Designing a small protein to bind a phage tail component

How does a small protein grip a surface that is partly oily and partly charged? This site offers the backbone edge of a strand, hydrophobic side chains on a neighbouring helix, and a scattering of arginines. A binder must cover the oily parts while leaving polar groups a partner or access to water.

The target is the bacteriophage HK97-gp10 tail component from Actinomadura madurae: MPAGIDRPFRTVRVHVQTKHAATDRTGPEVAADALQNWYDNRVRRGARVTPVGVGERGYGVTDKATYVVIVARVEVFDVHAKFRVSNAVVDVSARTHDQPGVEERAQVDGLAKRVAARLNSFG

The starting binder has 68 residues: MIEIEVTALDDPETSPPRYEREDGFIVVTQRRPGFRVRLRRAADDDDTPLRDGLRDLIDDSELIALRR

Here is the predicted structure of the unmutated complex.
Amino acid sequence: MPAGIDRPFRTVRVHVQTKHAATDRTGPEVAADALQNWYDNRVRRGARVTPVGVGERGYGVTDKATYVVIVARVEVFDVHAKFRVSNAVVDVSARTHDQPGVEERAQVDGLAKRVAARLNSFG
Amino acid sequence: MIEIEVTALDDPETSPPRYEREDGFIVVTQRRPGFRVRLRRAADDDDTPLRDGLRDLIDDSELIALRR
């Protein structure tokens, strides 16, 4: 991978999972529980999960993965903003091959805010 | 469930949408100038308003802005 010169992100992903009401909880309550369970599990496993100002109780996390391709190690970083809008649990992420910093975090969080705004306009 | 993925491409070629069924999902892939869009959704999920709203995000330049 070329170093130092180029492109912060080549892939952007938006994942939305809606939750349906259960016998004893509304859809938004089910979604809130799912997000809380995700947070609790990530923190318990040692992830650095930080709050972000997106949706209901938004969180930021950066995941690192290393692959061996033929004879080389390839590192990728996935910068996530995970949050809730009503009954939807949303994950906005972008992938880079360089160590992400404050600017990369801000770009993903900004996109996540716009996603949240679009989802709110449907309802 | 709906997932949209936008990947930067170096090449301006385009293609019509192609859809596939994968283990309870419908996957739609399309090449647009400079990027590829892949949408994956649950085949039995009737989330049409959500899908339409997220399609507007693809047509909006905001997802594309992160690639450069």

All structures and binding effects here come from computer prediction, not from laboratory measurement.

Initially, binder residues 2, 4, 6 and 8 pair through their backbone with target V16, V14, V12 and R10, while a binder helix lies against the target's helix. Each candidate is compared with the parent sequence, the best design so far. Mutations always belong to the binder.

What does L57H do, replacing a leucine that rests against target V115 and R118? The candidate is predicted to bind far more weakly, with no reliable placement on the target. A polar ring probably suits this partly oily spot poorly.

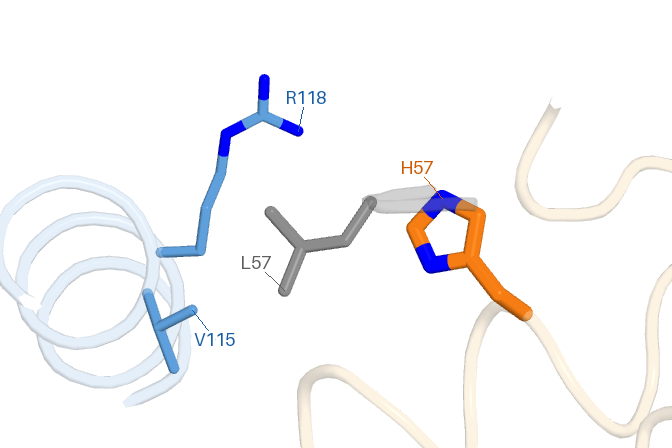
L57H on the parent's pose near target V115 and R118, with the old side chain gray, the new one orange and target residues blue. Dashes in these pictures mark polar contacts in a single prediction; the text counts only contacts that most of the models share.

How do I2E, L54F and L63I fare together? Binder I2 pairs with target V16, L54 grazes V14, V16 and F122, and L63 touches L111. The modelled interface deteriorates sharply. No dependable pose emerges, and the blame cannot be divided.

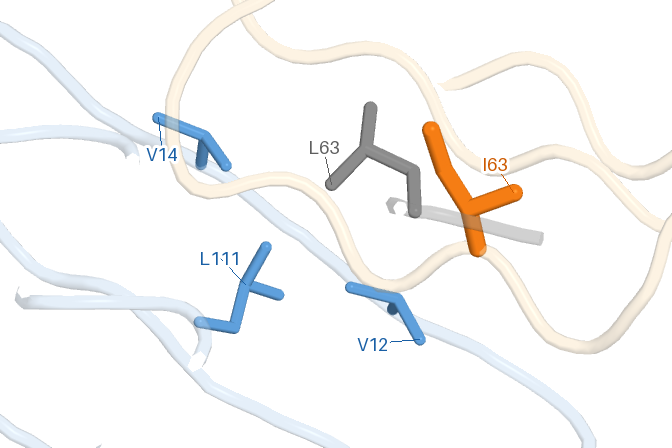
L63I on the parent's pose, with target V12, V14 and L111.

What about T7S, A8P and R68Q? Binder T7 brushes target R10 and T11, A8 hydrogen-bonds to R10, and R68 has no lasting contact. Predicted binding is much weaker, and the pose is uncertain. Proline lacks the backbone NH used in strand pairing, making it a plausible but unproven culprit.

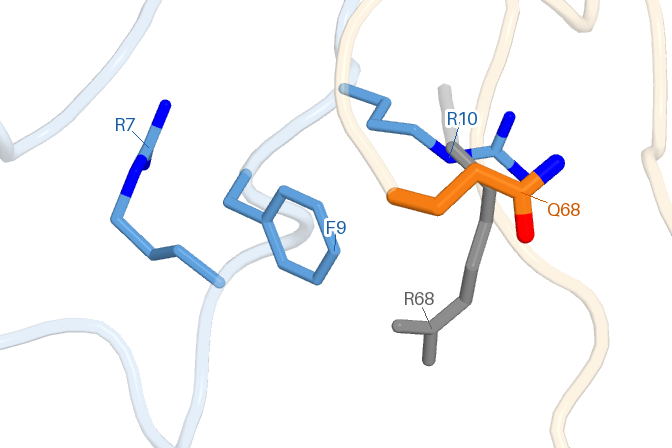
R68Q, with target R7, F9 and R10.

What happens when D60V removes a salt bridge to target R118? The mutation is predicted to be neutral. Valine finds no steady partner, so the bridge seems dispensable, perhaps because water competes for these charges.

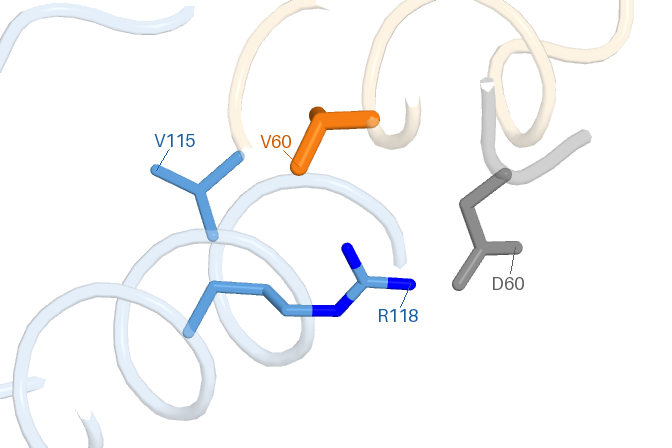
D60V on the candidate's pose, with target V115 and R118.

How does the binder take I2W, E5R and L57F? Its I2 pairs with target V16, E5 touches T11 and bridges to R13, and L57 meets V115 and R118. The set is predicted to be severely deleterious, leaving no trustworthy pose. Either bulky ring, or a positive charge facing R13, could be responsible.

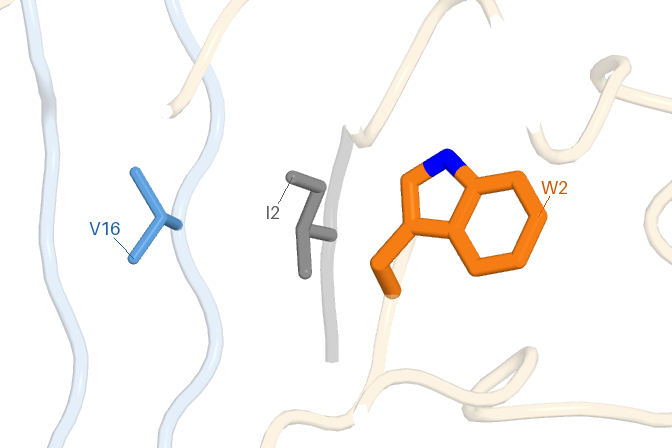
I2W beside target V16.

What follows from M1F, E3K and L54H? Binder M1 lies against target H15 and Q17, E3 touches H15 and bridges to R13, and L54 skims V14, V16 and F122. This candidate is predicted to bind much more weakly and cannot be placed with confidence. Histidine may be too polar for its surroundings, though nothing isolates it.

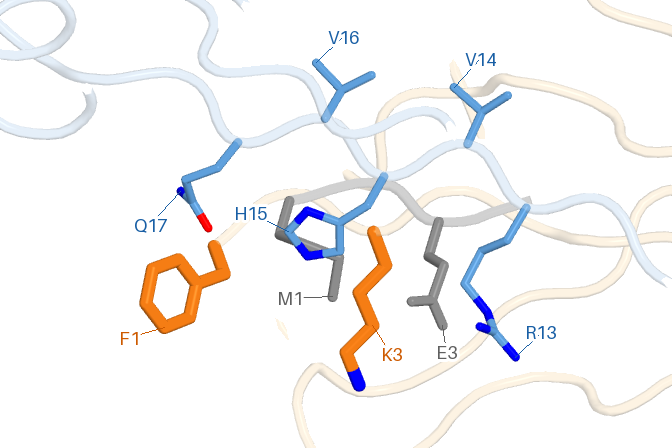
E3K and M1F on the parent's pose, along target R13 to Q17.

What does E62D do, shortening an acid that bridges to target R114? It is predicted to be harmless. Aspartate keeps both the packing and the salt bridge, so either length seems to serve, although binder M1 loses touch with target Q17.

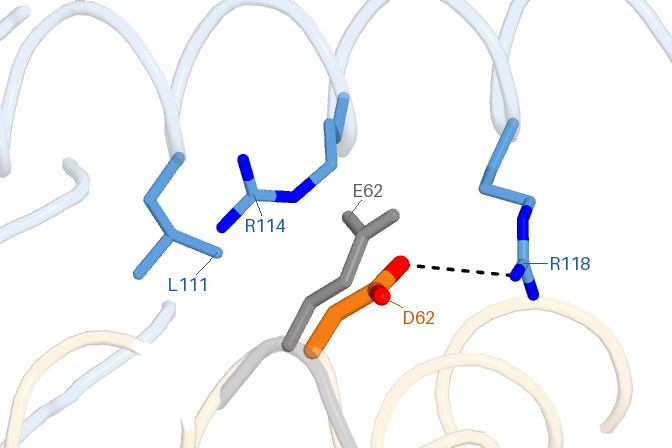
E62D, with target L111, R114 and R118.

Where do E3S, L54V and L57T lead? The original residues meet target R13 and H15, graze V14, V16 and F122, and contact V115 and R118, respectively. The modelled interface deteriorates greatly, with no convincing pose. Smaller, beta-branched residues may destabilize the binder's helix or underfill its face, but that is conjecture.

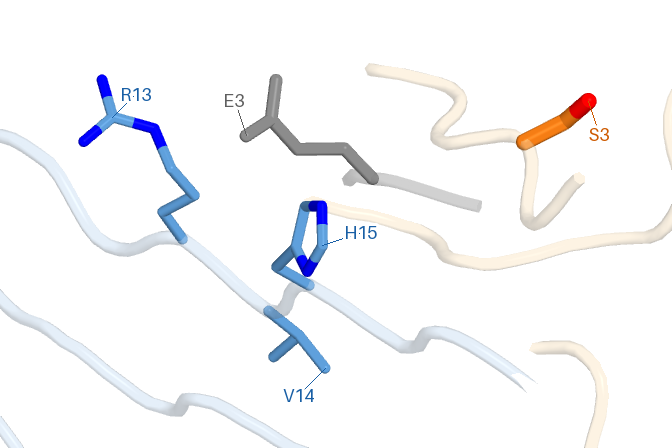
E3S on the parent's pose, with target R13, V14 and H15.

What comes of S61M, at a helix position with no steady target contact? The candidate is predicted to bind more tightly and becomes the parent sequence. Methionine reaches target V12, R13, V14 and L111. The pose shifts, with binder I64 now touching V12 and L111 while L63 lets go of L111. The long, flexible, nonpolar side chain probably fills space between the target's strand and helix that serine cannot reach.

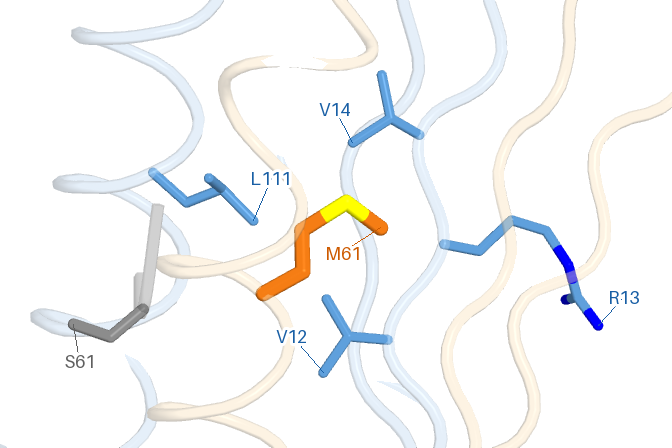
S61M on the candidate's pose, with target V12, R13, V14 and L111.

How about S15T, in a loop that does not engage the target? Predicted binding is essentially unchanged, and the parent sequence stays. Threonine makes no contact either, though elsewhere the backbone of binder G53 gains a hydrogen bond to target R118.

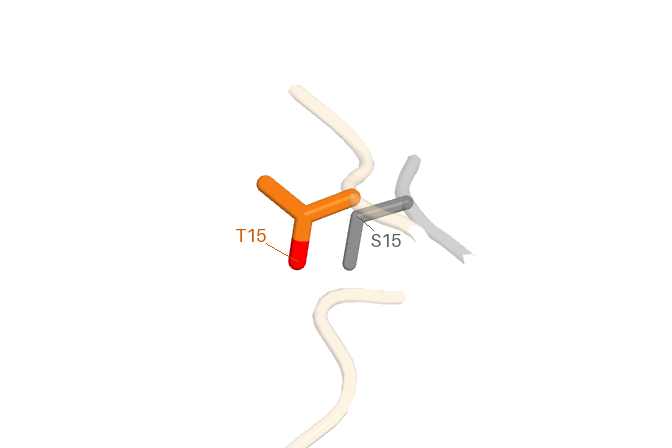
S15T, with no target residue near enough to draw.

What do A8V, L9R and A65P bring? Binder A8 pairs with target R10, L9 has no stable partner, and A65 lightly touches R10 and V12. Together they are predicted to be very harmful. Binder R9 now meets target T11, and P65 meets R7 and Q107. The strand slips by two residues, so that V8 pairs with target V12 and I2 with T18. The new contacts apparently cannot make up for losing the original alignment.

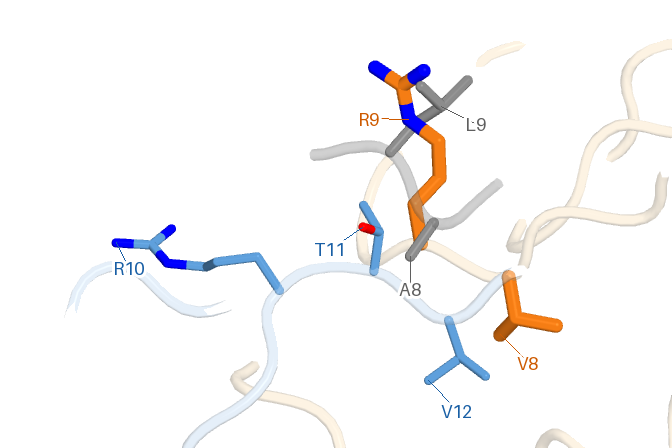
A8V and L9R on the candidate's pose, with target R10, T11 and V12.

What is the effect of T7I, where threonine only brushes target R10 and T11? The prediction is neutral. Isoleucine settles against T11, and binder L50 picks up target L119, but these additions seem to count for little.

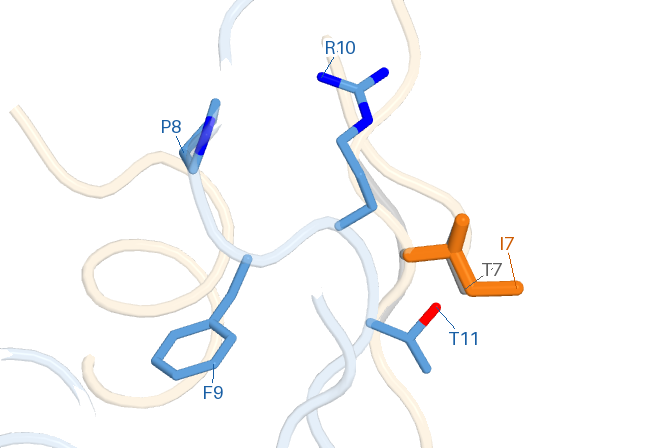
T7I, with target P8 through T11.

How does the trio L9E, F35N and L50I behave? Only L50 has a steady contact, with target F122. Predicted binding is far weaker, and no pose is reliable. Losing an aromatic residue might disturb the binder's own fold, or isoleucine might fit F122 poorly; the contacts cannot tell us.

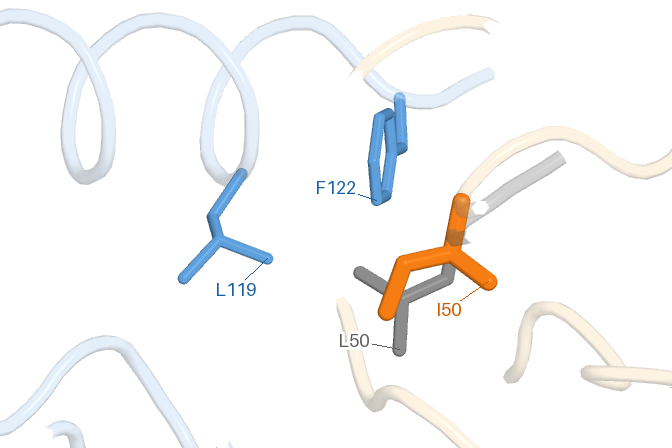
L50I, with target L119 and F122.

And I2T, E3K and L54M? Binder I2 pairs with target V16, E3 engages R13 and H15, and L54 now rests on V16. The combination is predicted to be harmless, but is not carried forward. Threonine preserves the backbone pairing, lysine keeps only H15, and methionine has no steady contact. Binder L50 and L57 lose their packing, while D10 and D60 gain bridges to target R7 and R118, which may compensate. The E3 salt bridge thus appears inessential here.

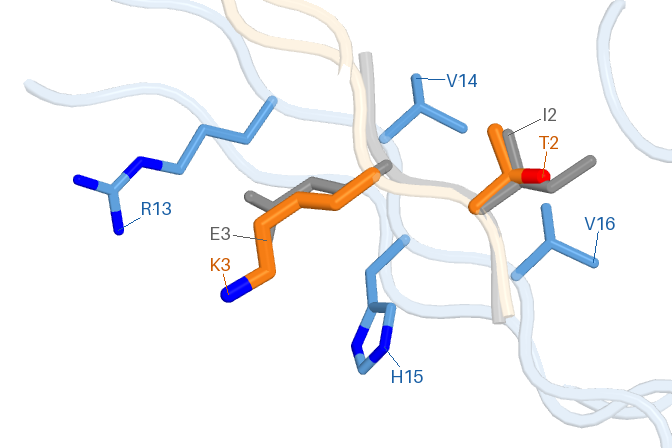
E3K and I2T, along target R13 to V16.

What does T7S do alone, at that glancing contact with target R10 and T11? The modelled interface is about as good as before. Serine hydrogen-bonds to T11, while binder M1 loses target Q17. This suggests that A8P or R68Q caused the earlier setback, although the parent sequence has since changed.

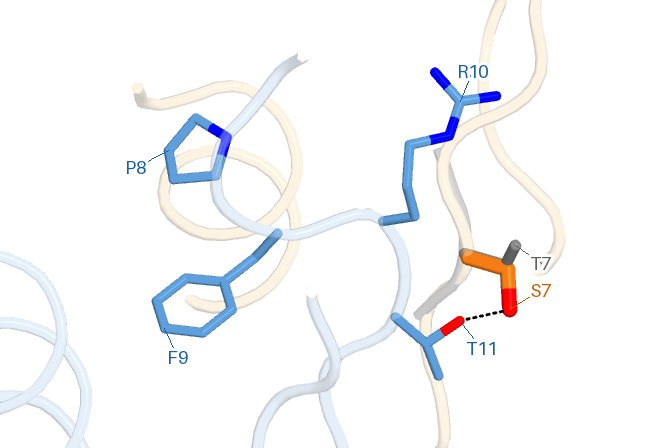
T7S, with target P8 through T11.

What results from D59A, I64L and L66A? Of these residues, only I64 engages the target, at V12 and L111. The set is predicted to be beneficial, and all three mutations enter the parent sequence. Leucine keeps both contacts and adds target F9 and Q107, while neither alanine has a partner. Leucine's shape may fit better, and alanine at 59 may steady the helix, but their contributions cannot be separated.

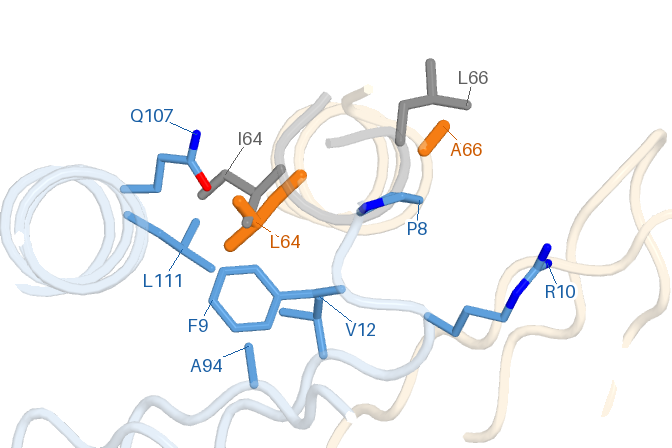
I64L and L66A, with target residues including F9, V12, Q107 and L111.

How do R41Y, L63R and R67P play out? Binder R41 and L63 have no steady contacts, and R67 lies against target Q107. Predicted binding is stronger, and all three are kept. Proline packs against target R7, as does binder A8, and the backbones of binder A65 and R68 hydrogen-bond to target R7 and D6. Tyrosine stays out of contact, binder L57 loses target R118, and the new R63 sits near the like charge of target R114. A stiffer tail may outweigh those costs, though no mutation is tested alone.

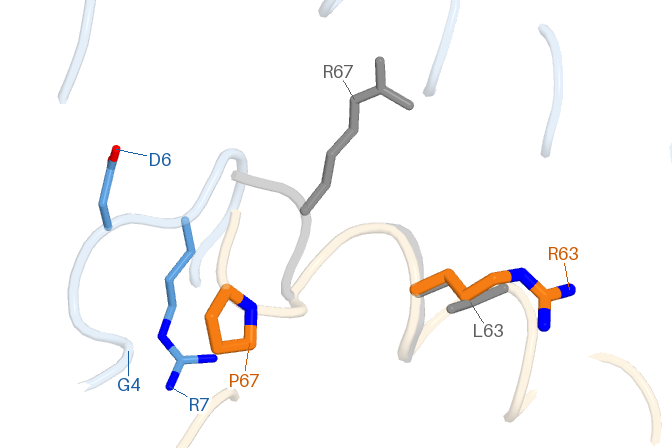
R67P and L63R on the candidate's pose, with target G4, D6 and R7.

This candidate is the best overall, with a confidently modelled interface and much stronger predicted binding than the start. It carries R41Y, D59A, S61M, L63R, I64L, L66A and R67P: MIEIEVTALDDPETSPPRYEREDGFIVVTQRRPGFRVRLRYAADDDDTPLRDGLRDLIADMERLAAPR

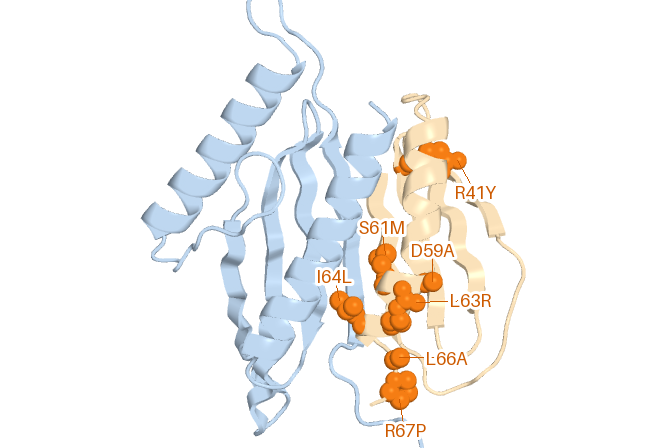
The final complex, with the target pale blue, the binder pale orange and the changed side chains as orange spheres.

So what does this target want? The predictions favor a binder strand whose positions 2, 4, 6 and 8 pair with target V16, V14, V12 and R10. Beside it they favor a helix with a nonpolar face: leucines at 50, 54 and 57 against target F122, V16 and V115, methionine at 61 reaching V12, V14 and L111, and leucine at 64 near F9. Methionine 61 is the only gain traced to a single mutation. A tail with proline at 67, lying along target D6 to P8, also appears welcome.

Binder acids at 3, 10, 56 and 60 complement the target's arginines, yet the salt bridges removed at 3 and 60 seem expendable, and position 7 tolerates polar or nonpolar side chains. The predictions argue against histidine at 57 and, less certainly because other mutations came along, against other replacements there, proline in the pairing strand, and changes that knock that strand out of alignment.